The target is a dirigent protein from a flowering plant.

Target sequence: MAKSHHSLTIFFIFIVATTGNKHGYKKEKLSHFHLYWHDVASGKNPTSAKIVTVPSRNNSAAPFGTVFMNDNTLTEGSELSSKFIGRGQGLLASAAQNEIGLLMVMNFAFETGKYNGSTISILGRNTIFSKVREMPIVGGSELFRFARGYVQARTYKFDLLSGDATVEYDIYVMHF

The starting design is a 64-residue minibinder with two helices at the interface: GLTPEERRAKLLRILQAGQNMIQAMQDMYDREAAQGGDPDELEALQDFMEQFAKQREKKAAMLQ

In silico complex, binder last:
């Protein structure tokens, strides 16, 4: 039998391997969610606010460098009064100099149903005037720990002058 | 509240911002088209521009 040195080495490797397996991860599954994300930029109870303002000679609504903080409602149907799912919380920043494109850093926090208390995290390039825009899921929390995947966003309604928008999301998340 | 003069000035700024956004979208359309653009993306830009032009027109009527 390998004496103290070889036995300890083999035992250590086995412990590291079994310790990795102790994370308890089950089979991955692909979940699909369909929901509406409501940015209420106007009115008495807005869900978003401009936190970095950039002066614009062109009087642009969101010149390069503008940043918005968001705490937007997620609902099952297209109307804000539809069944509540949770909140989309994060930043949108005008990140393109020669076009309209936003950096999105957004957590979809589920506050109802089976996934209550779990979060999907999106970090992506949001080309808000594309017919369909795809953004990666870079992680998640709780029931979405180690999540990966993507979302597809489609503008349902956008009021250019007020900044109010409703966006339809299809979320394809691989998680355990 | 806003005075009538303040309300008018705010509306004019909103209308200018809207026109600037429509122009930015036209510039995006032109760049996409010049690069052999995807017909679905070009149509989406055109639809947005038409929609926003109508929104701006409706808001501008409030100056009357």
């Amino acid at each position: 039998m390998a004496k103290s040195h070889h036995s300890l080495t083999i035992f250590f490797i086995f412990i590291v391997a079994t310790t990795g397996n102790k994370h308890g991860y089950k089979k991955e599954k692909l979940s699909h969610f369909h929901l509406y994300w409501h940015d209420v930029a106007s009115g008495k109870n807005p869900t978003s606010a401009k936190i970095v303002t950039v002066p614009s000679r062109n009087n642009s609504a969101a010149p390069f460098g503008t940043v918005f903080m968001n705490d937007n409602t997620l609902t099952e149907g297209s109307e804000l009064s539809s069944k509540f799912i949770g909140r989309g919380q994060g930043l949108l920043a005008s990140a393109a100099q020669n076009e309209i494109g936003l950096l999105m850093v957004m957590n979809f926090a589920f506050e109802t149903g089976k996934y209550n208390g779990s979060t999907i995290s999106i970090l992506g390039r949001n080309t808000i005037f594309s017919k369909v825009r795809e953004m990666p899921i870079v992680g998640g929390s709780e029931l979405f720990r180690f999540a990966r995947g993507y979302v597809q966003a489609r503008t349902y309604k956008f009021d250019l002058l007020s900044g109010d928008a409703t966006v339809e999301y299809d979320i394809y998340v691989m998680h355990f | 509240g806003l005075t009538p003069e303040e309300r008018r000035a705010k509306l004019l700024r909103i209308l200018q911002a809207g026109q600037n956004m429509i122009q930015a979208m036209q510039d995006m359309y032109d760049r996409e088209a010049a690069q052999g653009g995807d017909p679905d993306e070009l149509e989406a830009l055109q639809d947005f521009m038409e929609q926003f032009a109508k929104q701006r027109e409706k808001k501008a009527a409030m100056l009357q």

The site lies mostly on target loops, including N58 to S60, N98 to I100, I128 to V132, and L160 and L161, with T155, F158 and D159 contributed by strands. The structures are computed, and every effect reported here comes from a model's assessment of the interface rather than from a measurement. Each variant makes one edit to the running best binder, which is initially the starting design.

## Variant 1: R31P

Problem: Binder R31, in helix 1, only grazes target N98 and E99. Is the R31P variant predicted to be a stronger binder than the running best?

Solution: No, far weaker, and R31 stays. The variant cannot be placed on the target with confidence. Proline lacks the backbone NH that a helix needs for hydrogen bonding, so it probably disrupts helix 1.

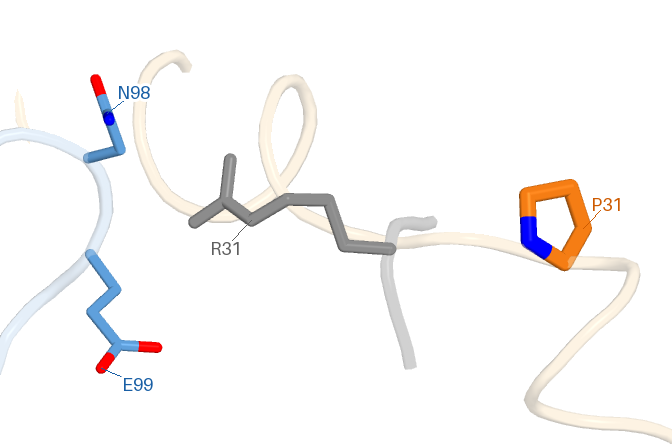
R31P laid onto the earlier design's pose near target N98 and E99, with the old side chain gray, the new one orange and target residues blue. Throughout, dashed lines are the polar contacts of just the one model drawn; a bond that most other predictions lack is treated as absent in the text.

## Variant 2: M28Q

Problem: Binder M28, in helix 1, rests against target I100. If we swap in M28Q, does the modelled binder hold onto the target any differently?

Solution: Yes, it holds on far better, and M28Q is carried forward. Q28 lies against target E99 and hydrogen bonds to the I100 backbone, while several nearby contacts rearrange. An amide likely suits this polar loop edge better than methionine does.

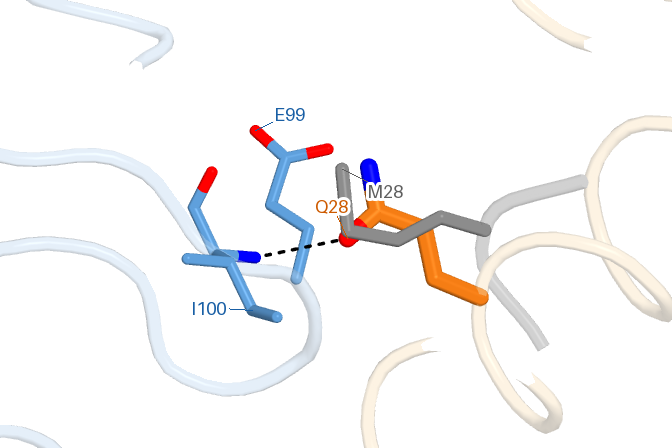
M28Q beside target E99 and I100.

## Variant 3: E41N

Problem: Binder E41, in helix 2, touches target S130 and hydrogen bonds to it. Does E41N leave predicted binding better or worse than in the running best?

Solution: Neither; binding looks about equal, so E41 stays. N41 still touches target S130 and now hydrogen bonds to the K131 backbone. One polar contact seems to stand in for another.

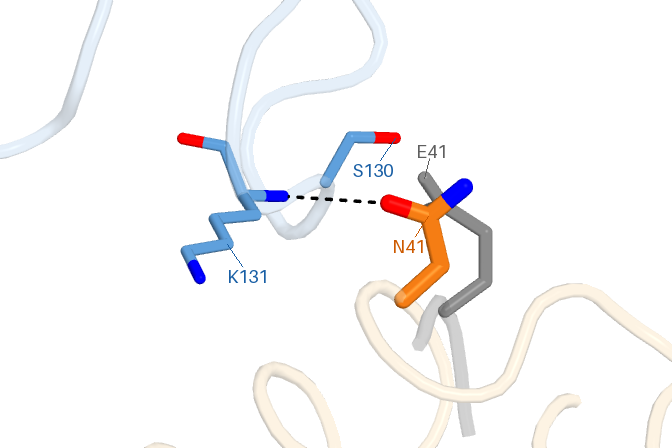
E41N with target S130 and K131.

## Variant 4: F52Y

Problem: Binder F52, in helix 2, sits against target F129, F158 and L160. Does F52Y reduce the binder's predicted affinity?

Solution: Yes, it reduces it sharply, and the edit is dropped. Of those three target residues, Y52 contacts only F158. Tyrosine adds a hydroxyl, which is probably costly to accommodate among nonpolar side chains that offer it no hydrogen bond.

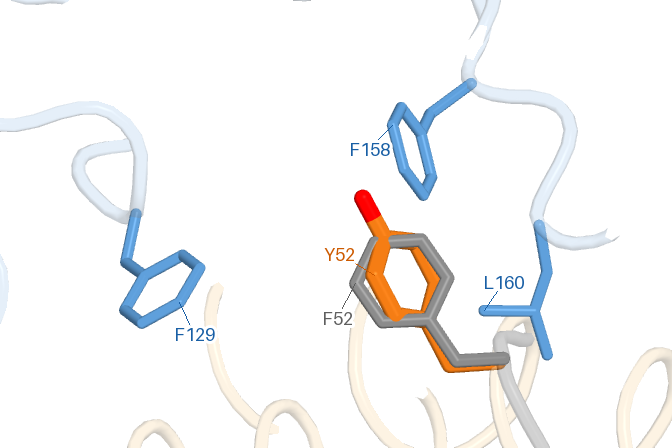
F52Y with target F129, F158 and L160.

## Variant 5: F52I

Problem: The running best still has F52 against target F129, F158 and L160. What does F52I do to the binder's computed affinity?

Solution: It raises it, and F52I joins M28Q. Like tyrosine, I52 keeps only the target F158 contact, so losing the other two cannot alone explain the tyrosine result. Elsewhere, binder I14 reaches target L160 as binder M21 leaves it, and binder N20 hydrogen bonds to the target N58 backbone. A smaller nonpolar side chain may let the helices settle more favorably.

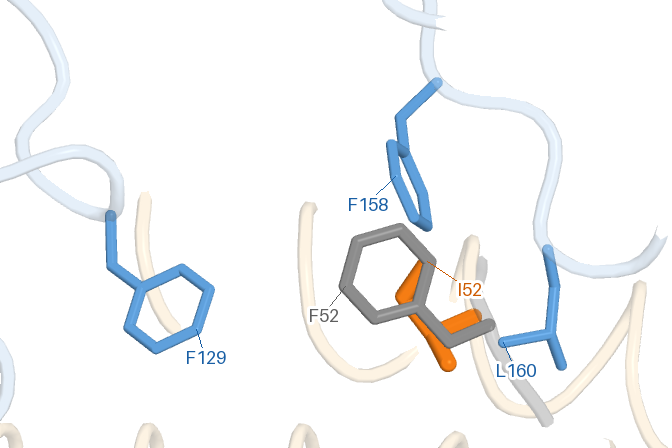
F52I with target F129, F158 and L160.

## Variant 6: R31K

Problem: In helix 1, binder R31 now forms a salt bridge with target E99. Is the R31K variant expected to retain less affinity than the running best?

Solution: No, it retains about the same, and R31 stays. K31 forms the same salt bridge. Both side chains are long, positive and comfortable in a helix, which plausibly makes them interchangeable here.

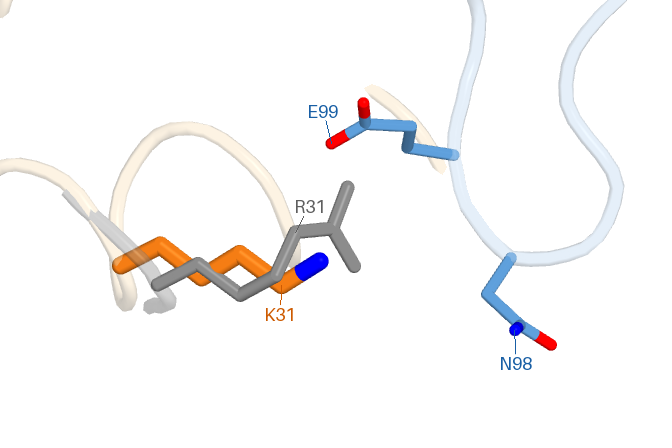
R31K near target N98 and E99.

## Variant 7: K54D

Problem: Binder K54, in helix 2, makes no consistent contact with the target. Is the K54D variant a stronger binder than the running best in the prediction?

Solution: No, it is roughly equivalent, and K54 stays. D54 finds no lasting partner either. Reversing the charge probably matters little because this position is outside the interface.

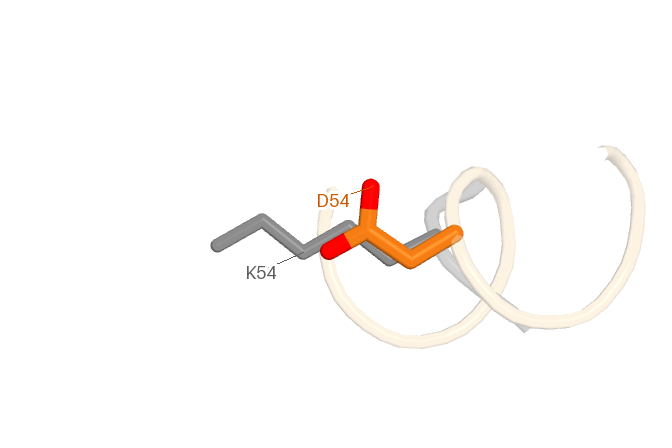
K54D, with no target residue close enough to be drawn.

## Variant 8: Q28S

Problem: In the current pose, binder Q28 on helix 1 only brushes target F129 and S130. With Q28S swapped in, is the binder predicted to hold on any differently?

Solution: Yes, its hold weakens, so Q28 stays. S28 keeps just a faint contact with target F129. Serine may be too short to reach polar partners available to glutamine, though such light contacts do not settle the reason.

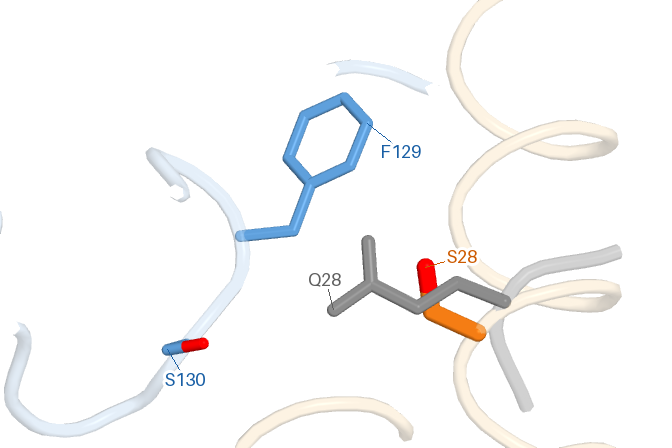
Q28S beside target F129 and S130.

## Variant 9: Q51D

Problem: Binder Q51, in helix 2, has no stable partner on the target. Is binding expected to be better or worse with Q51D than in the running best?

Solution: Better, and Q51D is added to M28Q/F52I. D51 makes only glancing contact with target F158, which does not explain the gain.

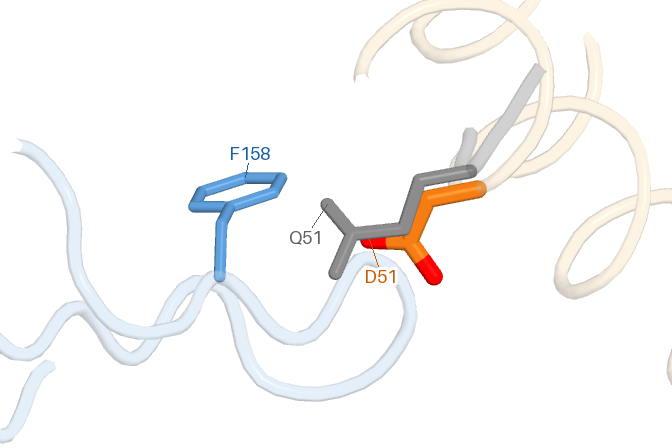
Q51D near target F158.

## Variant 10: Q55Y

Problem: Binder Q55, in helix 2, hydrogen bonds to the backbone of target F158 and L160 and leans on L160. Does Q55Y reduce the modelled affinity?

Solution: Yes, it reduces it greatly, and Q55 stays. No reliable bound arrangement emerges. Glutamine's amide can donate and accept hydrogen bonds, and a bulky tyrosine probably cannot reproduce its fit to the target backbone.

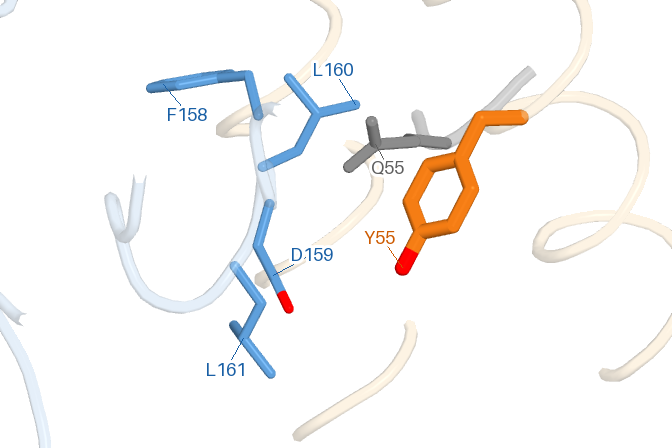
Q55Y with target F158, D159, L160 and L161.

## Variant 11: D40E

Problem: Binder D40, in helix 2, just reaches target K131. What does D40E do to predicted affinity?

Solution: Nothing meaningful; it holds steady, and D40 stays. The longer E40 forms a salt bridge with target K131. That attraction may be offset by the cost of shedding water and restraining two flexible side chains.

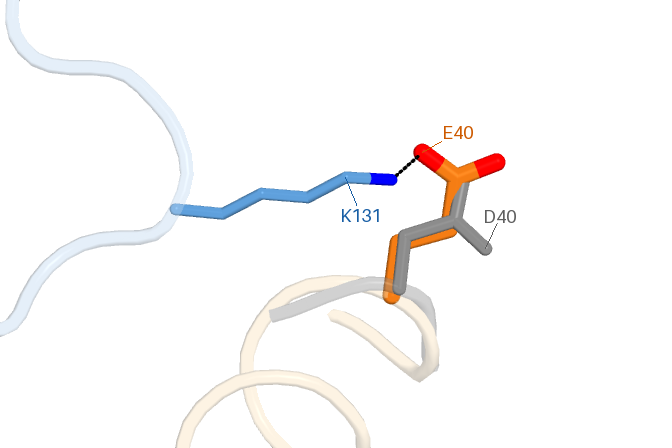
D40E beside target K131.

## Variant 12: R56K

Problem: Binder R56, in helix 2, lightly touches target L160. Does the R56K variant retain less computed affinity than the running best?

Solution: No, it retains about as much, and R56 stays. K56 touches target L160 just as lightly, although binder N20 loses a hydrogen bond to the target N59 backbone. Swapping one positive side chain for another at a marginal contact likely changes little.

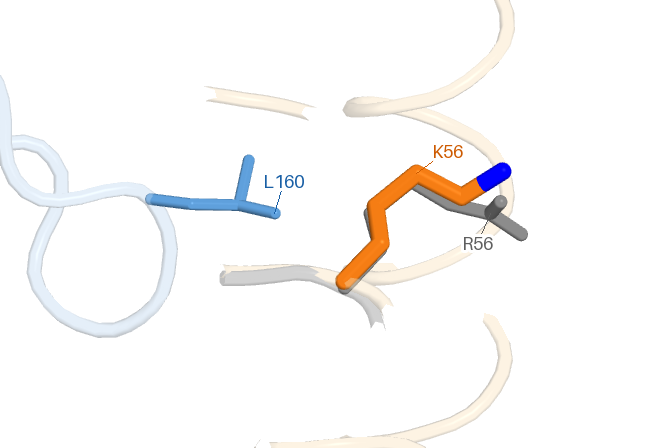
R56K near target L160.

## Variant 13: A17H

Problem: Binder A17, in helix 1, skims target N59 and A61. Is the A17H variant predicted to bind more strongly than the running best?

Solution: No, the two are about equivalent, and A17 stays. H17 settles against target A61. There appears to be room for a larger side chain beside this loop, but little reward for filling it.

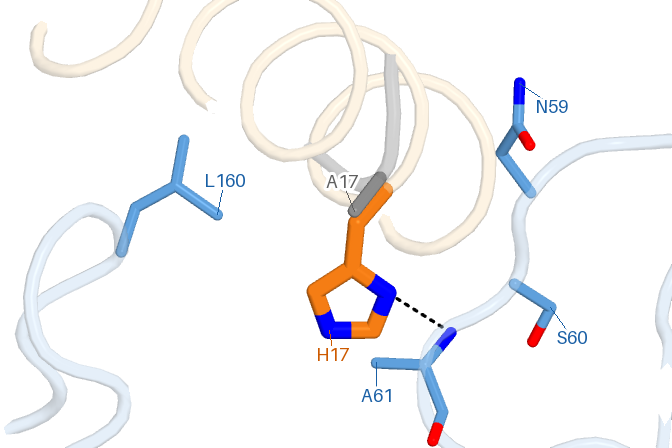
A17H with target N59, S60, A61 and L160.

## Variant 14: Q55V

Problem: On helix 2, binder Q55 still touches target L160 and hydrogen bonds to the backbone of F158 and L160. If we swap in Q55V, does the modelled hold on the target change?

Solution: Yes, it becomes far weaker, and Q55 stays. The pose is too uncertain to assign contacts. Valine's side chain cannot hydrogen bond. Since small valine and large tyrosine both fare badly, the missing amide is a likelier cause than size alone.

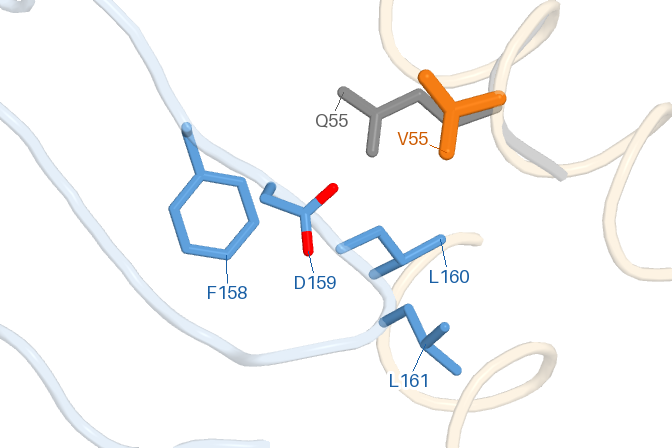
Q55V laid onto the earlier design's pose, with target F158, D159, L160 and L161.

## Variant 15: K59I

Problem: Binder K59, in helix 2, lies against target L161. Does K59I leave predicted binding better or worse than in the running best?

Solution: Better, and K59I is carried forward. I59 contacts both target L160 and L161, and binder M62 now meets L161 too. A branched hydrocarbon probably suits this pair of leucines better than a flexible chain with a charged tip.

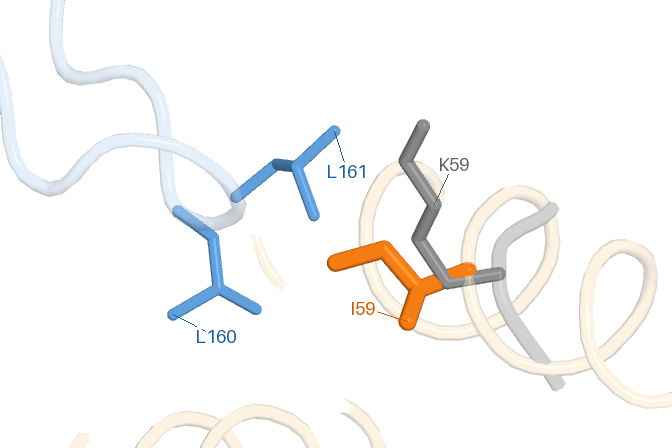
K59I beside target L160 and L161.

## Variant 16: R31V

Problem: Binder R31, in helix 1, still has its salt bridge with target E99. Does R31V reduce the expected affinity?

Solution: No, it leaves it about as is, and R31 stays. V31 has no persistent target contact, while binder A24 gains one with target F129. The salt bridge seems dispensable, which supports reading the proline result as damage to the helix.

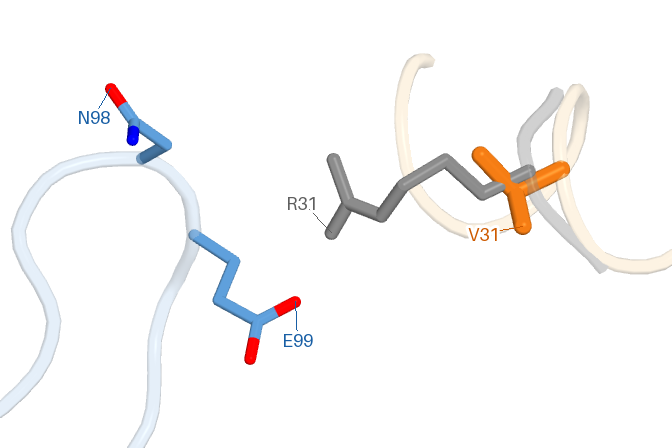
R31V near target N98 and E99.

## What this target wants from a binder

The best design overall carries M28Q/Q51D/F52I/K59I. Its interface is modelled with confidence, and it is predicted to bind far better than the starting design.

Final sequence: GLTPEERRAKLLRILQAGQNMIQAMQDQYDREAAQGGDPDELEALQDFMEDIAKQREKIAAMLQ

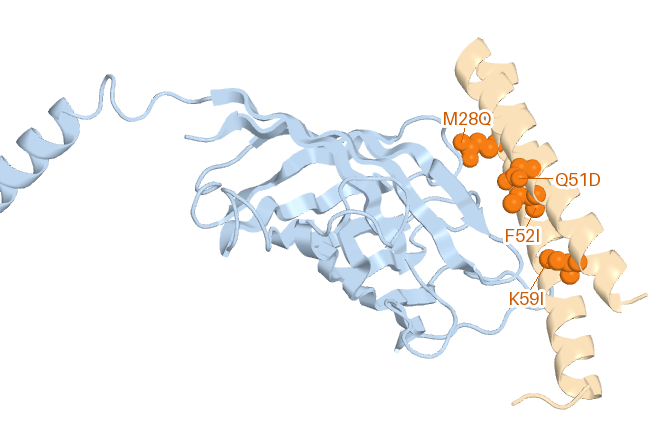
The whole final complex, with the target pale blue, the binder pale orange and the side chains that differ from the start as orange spheres.

The predictions favor a nonpolar binder face over target F129, F158, L160 and L161. Binder I52 covers F158, and binder I59 covers the two leucines. Isoleucine is preferred to either aromatic residue at position 52 and to lysine at 59. Binder I14, M21, M25, L45, F48 and M62 complete this face, though no variant tests them directly.

They also favor glutamine at two binder positions. Q55 hydrogen bonds to the backbone of target F158 and L160 and tolerates neither tyrosine nor valine. Q28 outperforms methionine and serine, suggesting a need for both polarity and reach. Its partner varies between models and is target S130 in the final one. Aspartate is favored at binder position 51, for reasons the contacts leave unclear.

Predicted binding is largely indifferent to the edits tried at binder positions 17, 40, 41, 54 and 56, and to making or breaking the salt bridges with target K131 and E99. What the predictions advise against is proline within helix 1 at position 31, a short serine at 28, a tyrosine hydroxyl at 52, and giving up the amide at 55.